A phenylalanine in a loop near the target's C terminus gives this site an aromatic landmark, and three side chains of the starting binder gather against it. The target is a type II toxin-antitoxin system MqsA family antitoxin from Collinsella, or possibly one domain of it, and the binder is a 77-residue minibinder. All structures and effects on binding described here are computed, not measured.

Target sequence: MRCMECGKEMQFTTAPMTEIYRGEKITVKGIEHYVCECGNDEMTTTEATKLAHALASQYAKAHELLSPSDIKDLRSDLGLTQHEFESLLGVSKPTASRWENGASQQSITANNLMKLIRDVPEVRTYLGLSSGEMASRLNASRFSVILGGEAPAYRDSAPLADENAFRLEM

Starting binder: GKEAKRKLNEKIDKMIAFAKKELPDHPAFLINAFRYFRMVKKSKKPRTVEEVVAYIAKLMREFNLSQYIEPLRQVVQ

Folding the sequences together gives this model.
Amino acid sequence: MRCMECGKEMQFTTAPMTEIYRGEKITVKGIEHYVCECGNDEMTTTEATKLAHALASQYAKAHELLSPSDIKDLRSDLGLTQHEFESLLGVSKPTASRWENGASQQSITANNLMKLIRDVPEVRTYLGLSSGEMASRLNASRFSVILGGEAPAYRDSAPLADENAFRLEM
Amino acid sequence: GKEAKRKLNEKIDKMIAFAKKELPDHPAFLINAFRYFRMVKKSKKPRTVEEVVAYIAKLMREFNLSQYIEPLRQVVQ
């Protein structure tokens, strides 16, 4: 394969790749790519997709992040729409949709808040939540109070999550 | 020289900002685009803005994102 930048023959390799993902160095094995002595490297779109998935998967494992289905299940168990869920967590639309379809990963802070809501009844009581049937009835009074008066607007996940996902500078 | 590189890096930063804003849901594209931008910023080889845009447009076609090519060009004009 000829390098697009210098025209020299590039070397095929599966040598481990180290990328900075969300501020952490993650080494991924088994990604097919081509390297040139000029410093350029190239990979197919298939391998680029594999690399993206491997980075996200290893990060999720290291930080015990809820999976997209875990997040959807939590929201469904609480009886909340995606908008109500976003309001509860202090994140902007369409963050819940992106988490649930795997388009983005939640921050560690949002992840831990979701785990506390899932696992700790006192947190649900503090937030004015109950079994799924009560969430809708509480929305006009307690949800509004929590979201407007007591629960500050929290982390907008979109710019932070995307900015930390990719290596920008050396 | 130095002035040309500084102007190129300024345009690259605009392309990075565009990609983050318009394509946050396309991580495979973003990984490859940002790897290329990083390589260009480190490289001593002269490159024009047009060459960099052409490479990113090629990636956009490969990832079925061709609708973003013209908006990308407008950002760096």

That phenylalanine is Phe166, met by Pro27, Ile31 and Phe34 of the binder's helix 2. The same helix crosses the target's Ala48, Thr49 and Ala52 and its acidic Glu19 and Asp41, while helix 3 reaches target Met4 and Thr45. The starting binder is our first working design.

## Mutant 1: positions 38, 47 and 62

The binder changes are arginine 38 to aspartate, arginine 47 to asparagine and glutamate 62 to glutamine. Arg38, in helix 2, pairs with target Glu19 and rests on Met170; loop residue Arg47 pairs with target Glu5; Glu62, in helix 3, grazes target Thr45.

The mutant ranks worse and cannot be placed reliably. Losing two positive charges that face glutamates is a plausible cause.

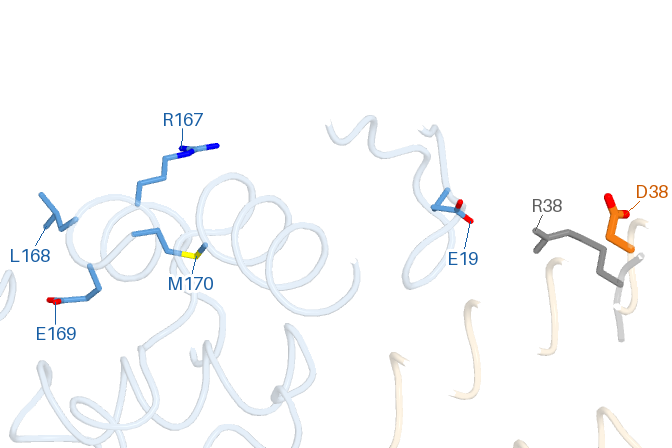
Arginine 38 to aspartate, with the old side chain gray, the new one orange and target residues, including Glu19 and Met170, blue. Each close-up shows one of several predicted models, with close polar atoms joined by dashes; the text goes by what most predictions agree on, which may be fewer bonds.

## Mutant 2: positions 28 and 45

Next come alanine 28 to leucine in helix 2 and lysine 45 to glutamine in a loop. Ala28 sits against target Ala48 and Thr49, while Lys45 brushes target Glu5 and Cys6.

The modelled interface deteriorates sharply, leaving no dependable pose. Leucine may be too bulky where a methyl group meets the target helix.

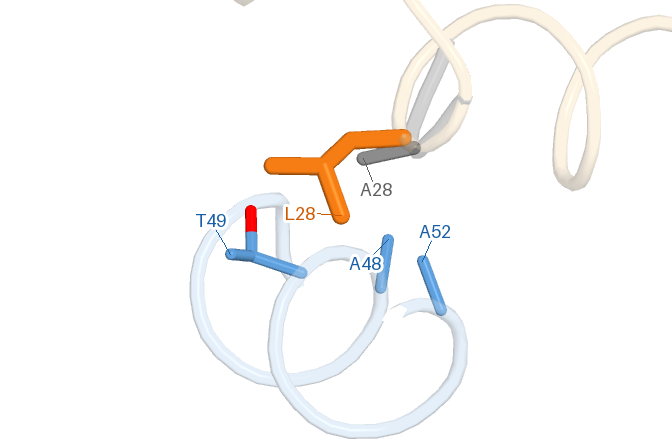
Alanine 28 to leucine, overlaid on the earlier pose beside target Ala48, Thr49 and Ala52.

## Mutant 3: positions 42 and 47

Here we have lysine 42 to leucine and arginine 47 to tyrosine. Lys42, in helix 2, lies against target Met170, and Arg47 forms the salt bridge to target Glu5.

The pair is predicted to impair binding severely. New contacts are uncertain, but tyrosine cannot replace arginine's charge, which may matter.

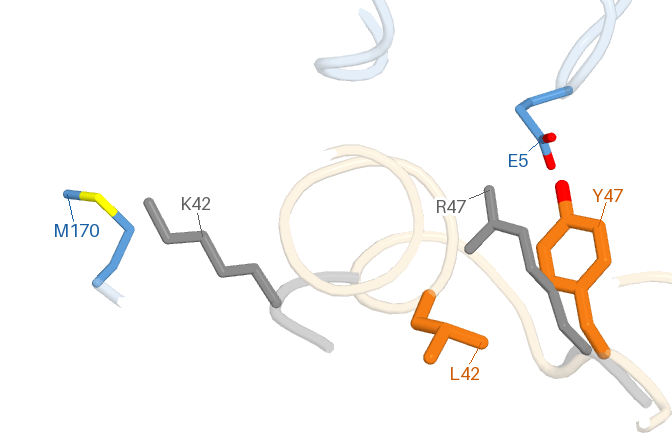
Arginine 47 to tyrosine and lysine 42 to leucine, overlaid on the earlier pose near target Glu5 and Met170.

## Mutant 4: positions 20, 25 and 63

This mutant combines lysine 20 to leucine, aspartate 25 to valine and phenylalanine 63 to glutamine. Lys20, in helix 1, skims target Asp162 and Glu163; loop residue Asp25 just reaches target Arg98 and Ala103; Phe63, in helix 3, leans on target Thr45.

It ranks far worse, with its placement unresolved. Lost charges or lost aromatic packing could each contribute.

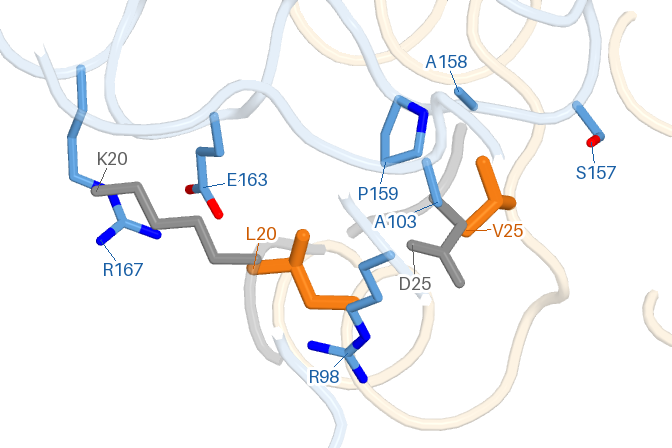
Aspartate 25 to valine and lysine 20 to leucine, with target residues including Arg98, Ala103 and Glu163.

## Mutant 5: positions 25 and 45

Two loop changes follow, aspartate 25 to tryptophan and lysine 45 to leucine. Both old residues make only glancing contact, near target Arg98 and Glu5 respectively.

The modelled interaction gets much weaker, and no clear pose emerges. Each old residue lies near an opposite charge, so even light contact may supply useful attraction.

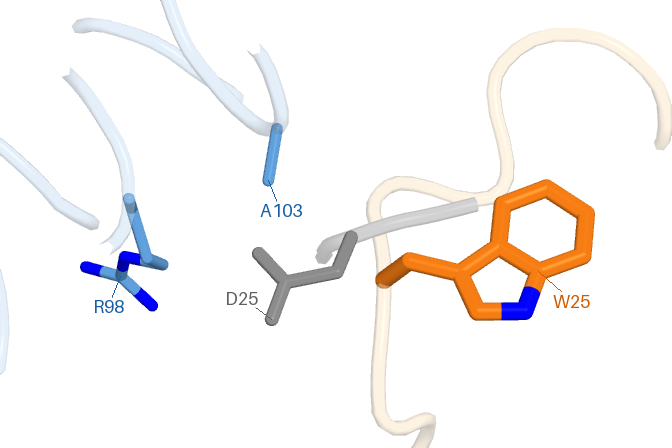
Aspartate 25 to tryptophan, overlaid on the earlier pose beside target Arg98 and Ala103.

## Mutant 6: positions 38 and 42

The changes are arginine 38 to glutamate and lysine 42 to leucine. Both old side chains touch target Met170, and Arg38 also bridges to target Glu19.

This is expected to hurt badly. Without a trustworthy structure, repulsion between the new glutamate and target Glu19 remains an inference.

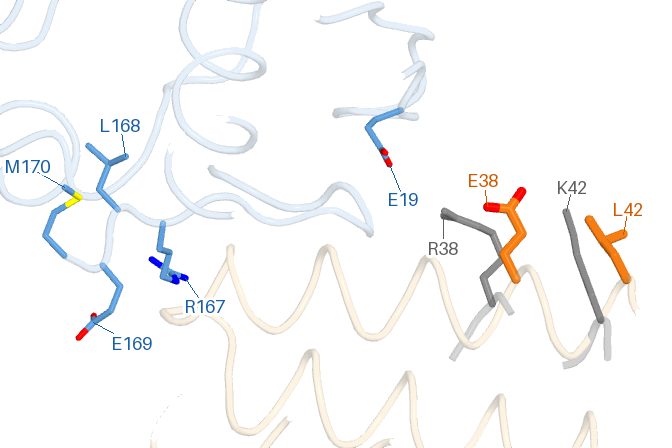
Arginine 38 to glutamate and lysine 42 to leucine, with target Glu19 and Arg167 through Met170.

## Mutant 7: positions 35 and 38

Now we take arginine 35 to asparagine and arginine 38 to leucine. Both helix 2 arginines pair with target Glu19, and Arg35 also pairs with target Asp41.

The mutant ranks far worse. Its contacts cannot be assigned, but leaving the acidic patch without either positive partner is the likely problem.

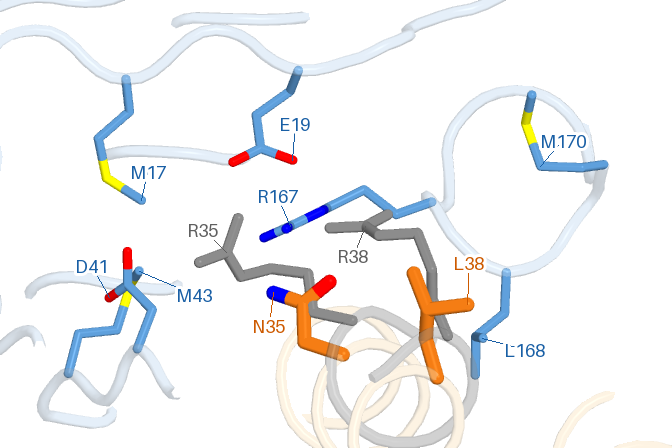
Arginine 35 to asparagine and arginine 38 to leucine, with target residues including Glu19, Asp41 and Met170.

## Mutant 8: positions 22 and 38

Glutamate 22 to aspartate accompanies arginine 38 to lysine. Glu22, in helix 1, has no persistent target contact, whereas Arg38 engages target Glu19 and Met170.

The ranking is essentially unchanged, so the working design stays. Lys38 still rests on target Met170 but loses the salt bridge, suggesting that this bridge is dispensable, at least while a positive charge remains.

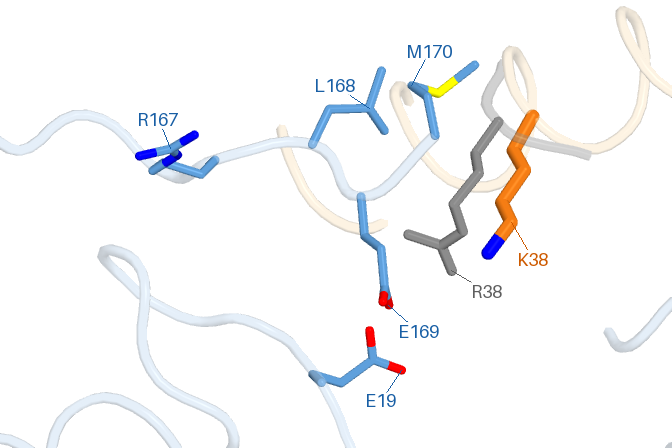
Arginine 38 to lysine, with target Glu19 and Arg167 through Met170.

## Mutant 9: positions 38 and 51

Arginine 38 to lysine returns, now with glutamate 51 to leucine in helix 3. Arg38 contacts target Glu19 and Met170, while Glu51 has no regular target partner.

The modelled interface improves, and this becomes the working design. In a shifted pose, Leu51 lies against target Glu5 and Lys38 only grazes target Met170. Binder Arg35 gains packing against target Glu19, as does binder Tyr36 against target Glu5, and binder Tyr55 gains a hydrogen bond to target Asn40. Given mutant 8, removing a negative charge near target Glu5 is a plausible explanation, though Leu51 is not tested alone.

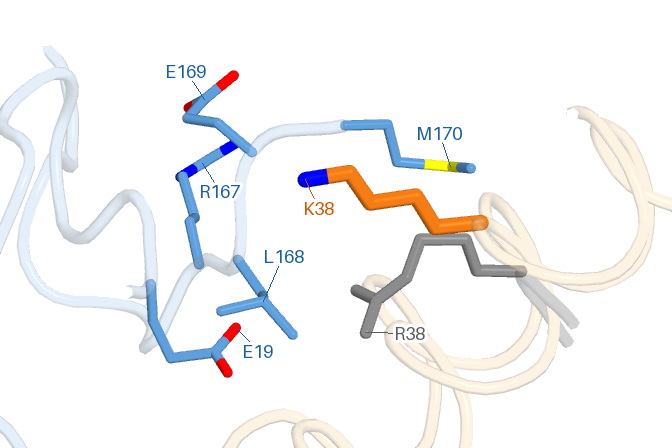
Arginine 38 to lysine in this mutant, with target residues including Glu19 and Met170.

## Mutant 10: positions 32, 35 and 55

The changes are asparagine 32 to isoleucine, arginine 35 to lysine and tyrosine 55 to asparagine. Asn32, in helix 2, brushes target Met43 and Ala48. Arg35 rests on target Met17 and bridges to Glu19 and Asp41. Tyr55, in helix 3, contacts target Met4 and Glu5 and hydrogen-bonds to Asn40 and Glu42.

Together they are predicted to improve binding greatly, and all three enter the working design. The binder shifts: Ile32 settles against target Thr45 and Ala48, Lys35 keeps both salt bridges, and Asn55 makes no lasting contact. Binder Tyr36 trades target Glu5 for Met4, while binder Met39 leaves target Gly39 and gains Met4 and Glu5. Nonpolar packing at position 32 may contribute, but the three effects cannot be separated.

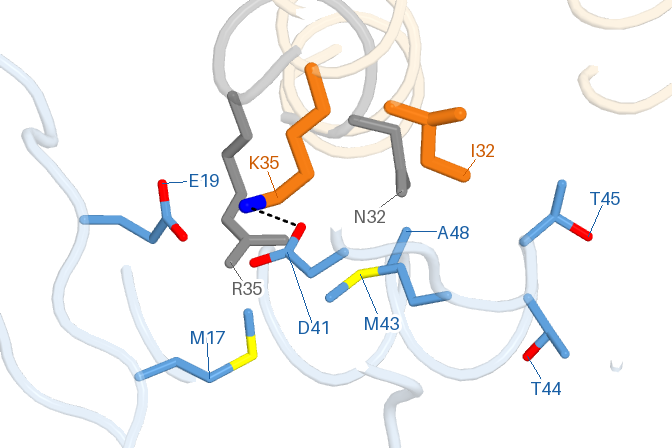
Arginine 35 to lysine and asparagine 32 to isoleucine, with target residues including Glu19, Asp41, Thr45 and Ala48.

## Mutant 11: positions 25, 47 and 62

Next are aspartate 25 to histidine, arginine 47 to proline and glutamate 62 to lysine. Asp25 now forms a salt bridge with target Arg98 and a hydrogen bond with Ser104. Arg47 pairs with target Glu5, and Glu62 rests on target Thr45.

The modelled interaction gets far weaker, and the pose becomes uncertain. Two salt bridges are probably lost, and proline may also distort the loop.

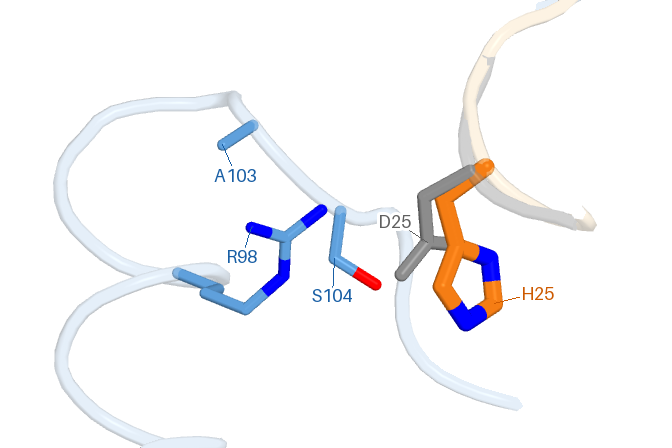
Aspartate 25 to histidine, overlaid on the earlier pose beside target Arg98, Ala103 and Ser104.

## Mutant 12: positions 31 and 59

This mutant takes isoleucine 31 to arginine and leucine 59 to aspartate. Ile31 presses against target Leu51 and Ala52; Leu59, in helix 3, skims target Thr45.

It ranks much worse and has no reliable placement. Arginine probably suits that nonpolar patch poorly, and aspartate could destabilize the binder's own fold.

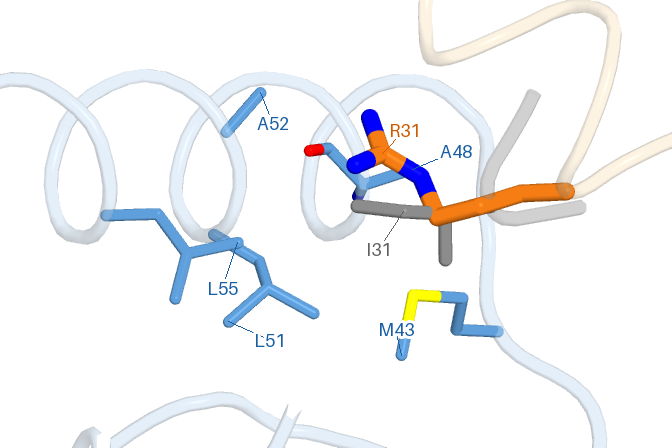
Isoleucine 31 to arginine, overlaid on the earlier pose near target Leu51, Ala52 and Leu55.

## Mutant 13: positions 25 and 47

Aspartate 25 to serine comes with arginine 47 to isoleucine. The old residues pair with target Arg98 and Glu5 respectively.

The modelled interface deteriorates greatly. New contacts are unknown, but as in mutant 11, removing both loop charges is the likely cost.

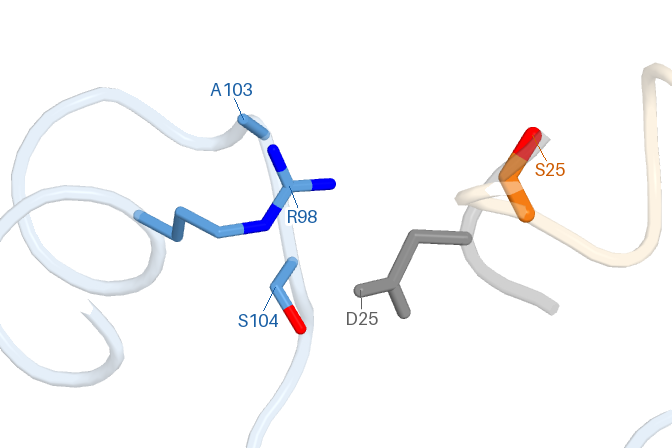
Aspartate 25 to serine, overlaid on the earlier pose with target Arg98, Ala103 and Ser104.

## Mutant 14: positions 31, 35 and 62

Here we change isoleucine 31 to valine, lysine 35 to glutamine and glutamate 62 to aspartate. Ile31 touches target Leu51 and Ala52, Lys35 bridges target Glu19 and Asp41, and Glu62 meets target Thr45.

The combination is expected to hurt severely, and the binder's position is left unclear. Neutralizing position 35 is a reasonable suspect, echoing mutant 7, although the two shortened side chains may also lose packing.

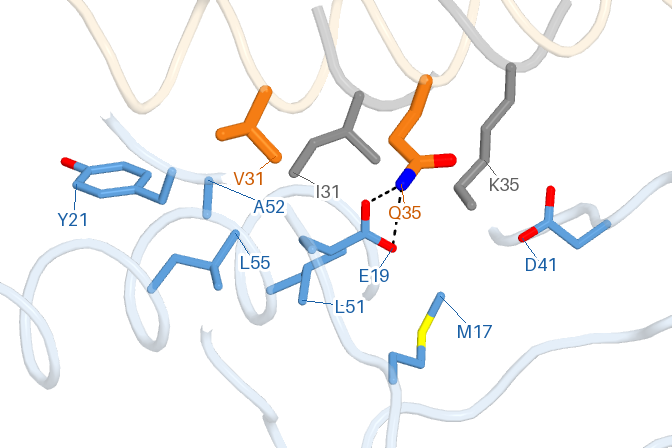
Lysine 35 to glutamine and isoleucine 31 to valine, with target residues including Glu19, Asp41, Leu51 and Ala52.

## Mutant 15: positions 35, 39 and 45

The changes are lysine 35 to histidine, methionine 39 to serine and lysine 45 to asparagine. Lys35 pairs with target Glu19 and Asp41; Met39, in helix 2, covers target Met4, Glu5 and Asn40; Lys45 hydrogen-bonds to the backbone of target Glu5.

The mutant ranks far worse, with no convincing pose. Histidine is mostly neutral, so the binder probably loses two useful charges along with methionine's packing.

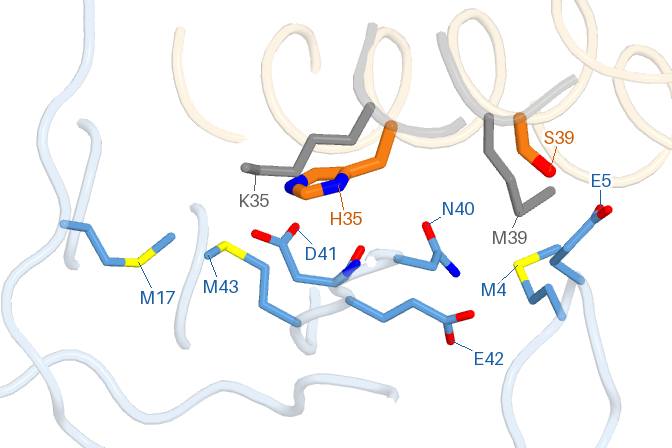
Lysine 35 to histidine and methionine 39 to serine, overlaid on the earlier pose near target Met4, Glu5, Asn40 and Asp41.

## Mutant 16: positions 32 and 55

Isoleucine 32 to leucine is paired with asparagine 55 to tyrosine, the starting residue there. Ile32 contacts target Thr45 and Ala48, while Asn55 has no consistent target partner.

The modelled interaction gets stronger, and both changes are kept. As the pose shifts, Leu32 adds target Met43 to those contacts and Tyr55 meets target Met4. Binder Ile16 and Phe34 gain target Met170 and Leu168 respectively. Broader nonpolar contact is the likely benefit, though neither change can be credited alone.

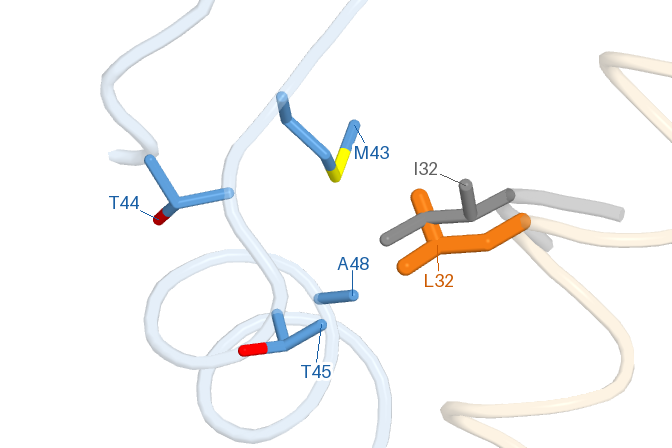
Isoleucine 32 to leucine, with target Met43, Thr44, Thr45 and Ala48.

## What this target wants

Mutant 16 is the best design overall, ranking far better than the start, with a confidently predicted interface. Its net changes are asparagine 32 to leucine, arginine 35 to lysine, arginine 38 to lysine and glutamate 51 to leucine.

Final binder: GKEAKRKLNEKIDKMIAFAKKELPDHPAFLILAFKYFKMVKKSKKPRTVELVVAYIAKLMREFNLSQYIEPLRQVVQ

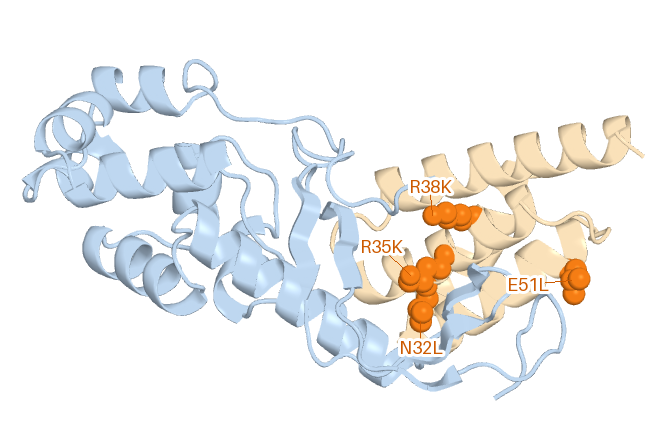
The final complex, with the target pale blue, the binder pale orange and side chains that differ from the start as orange spheres.

The predictions favor a nonpolar face on binder helix 2: small Ala28 against target Ala48 and Thr49, aliphatic Ile31 and Leu32 along the same target helix, and Pro27, Leu30 and Ile31 around target Phe166. Binder Tyr36, Met39 and Tyr55 cover target Met4, binder Phe63 meets target Thr45, and binder Ile16 and Phe34 hold the target's tail.

Around that face, they favor complementary charges: aspartate at binder position 25 for target Arg98, a positive side chain at 35 for target Glu19, and binder Lys45 and Arg47 beside target Glu5. Binder position 38 accepts lysine or arginine. Since every mutant combines changes, the cautions for single positions are inferences, but the predictions argue against stripping those charges or giving the binder an acid at 38, bulk at 28, or charge at 31 and 59.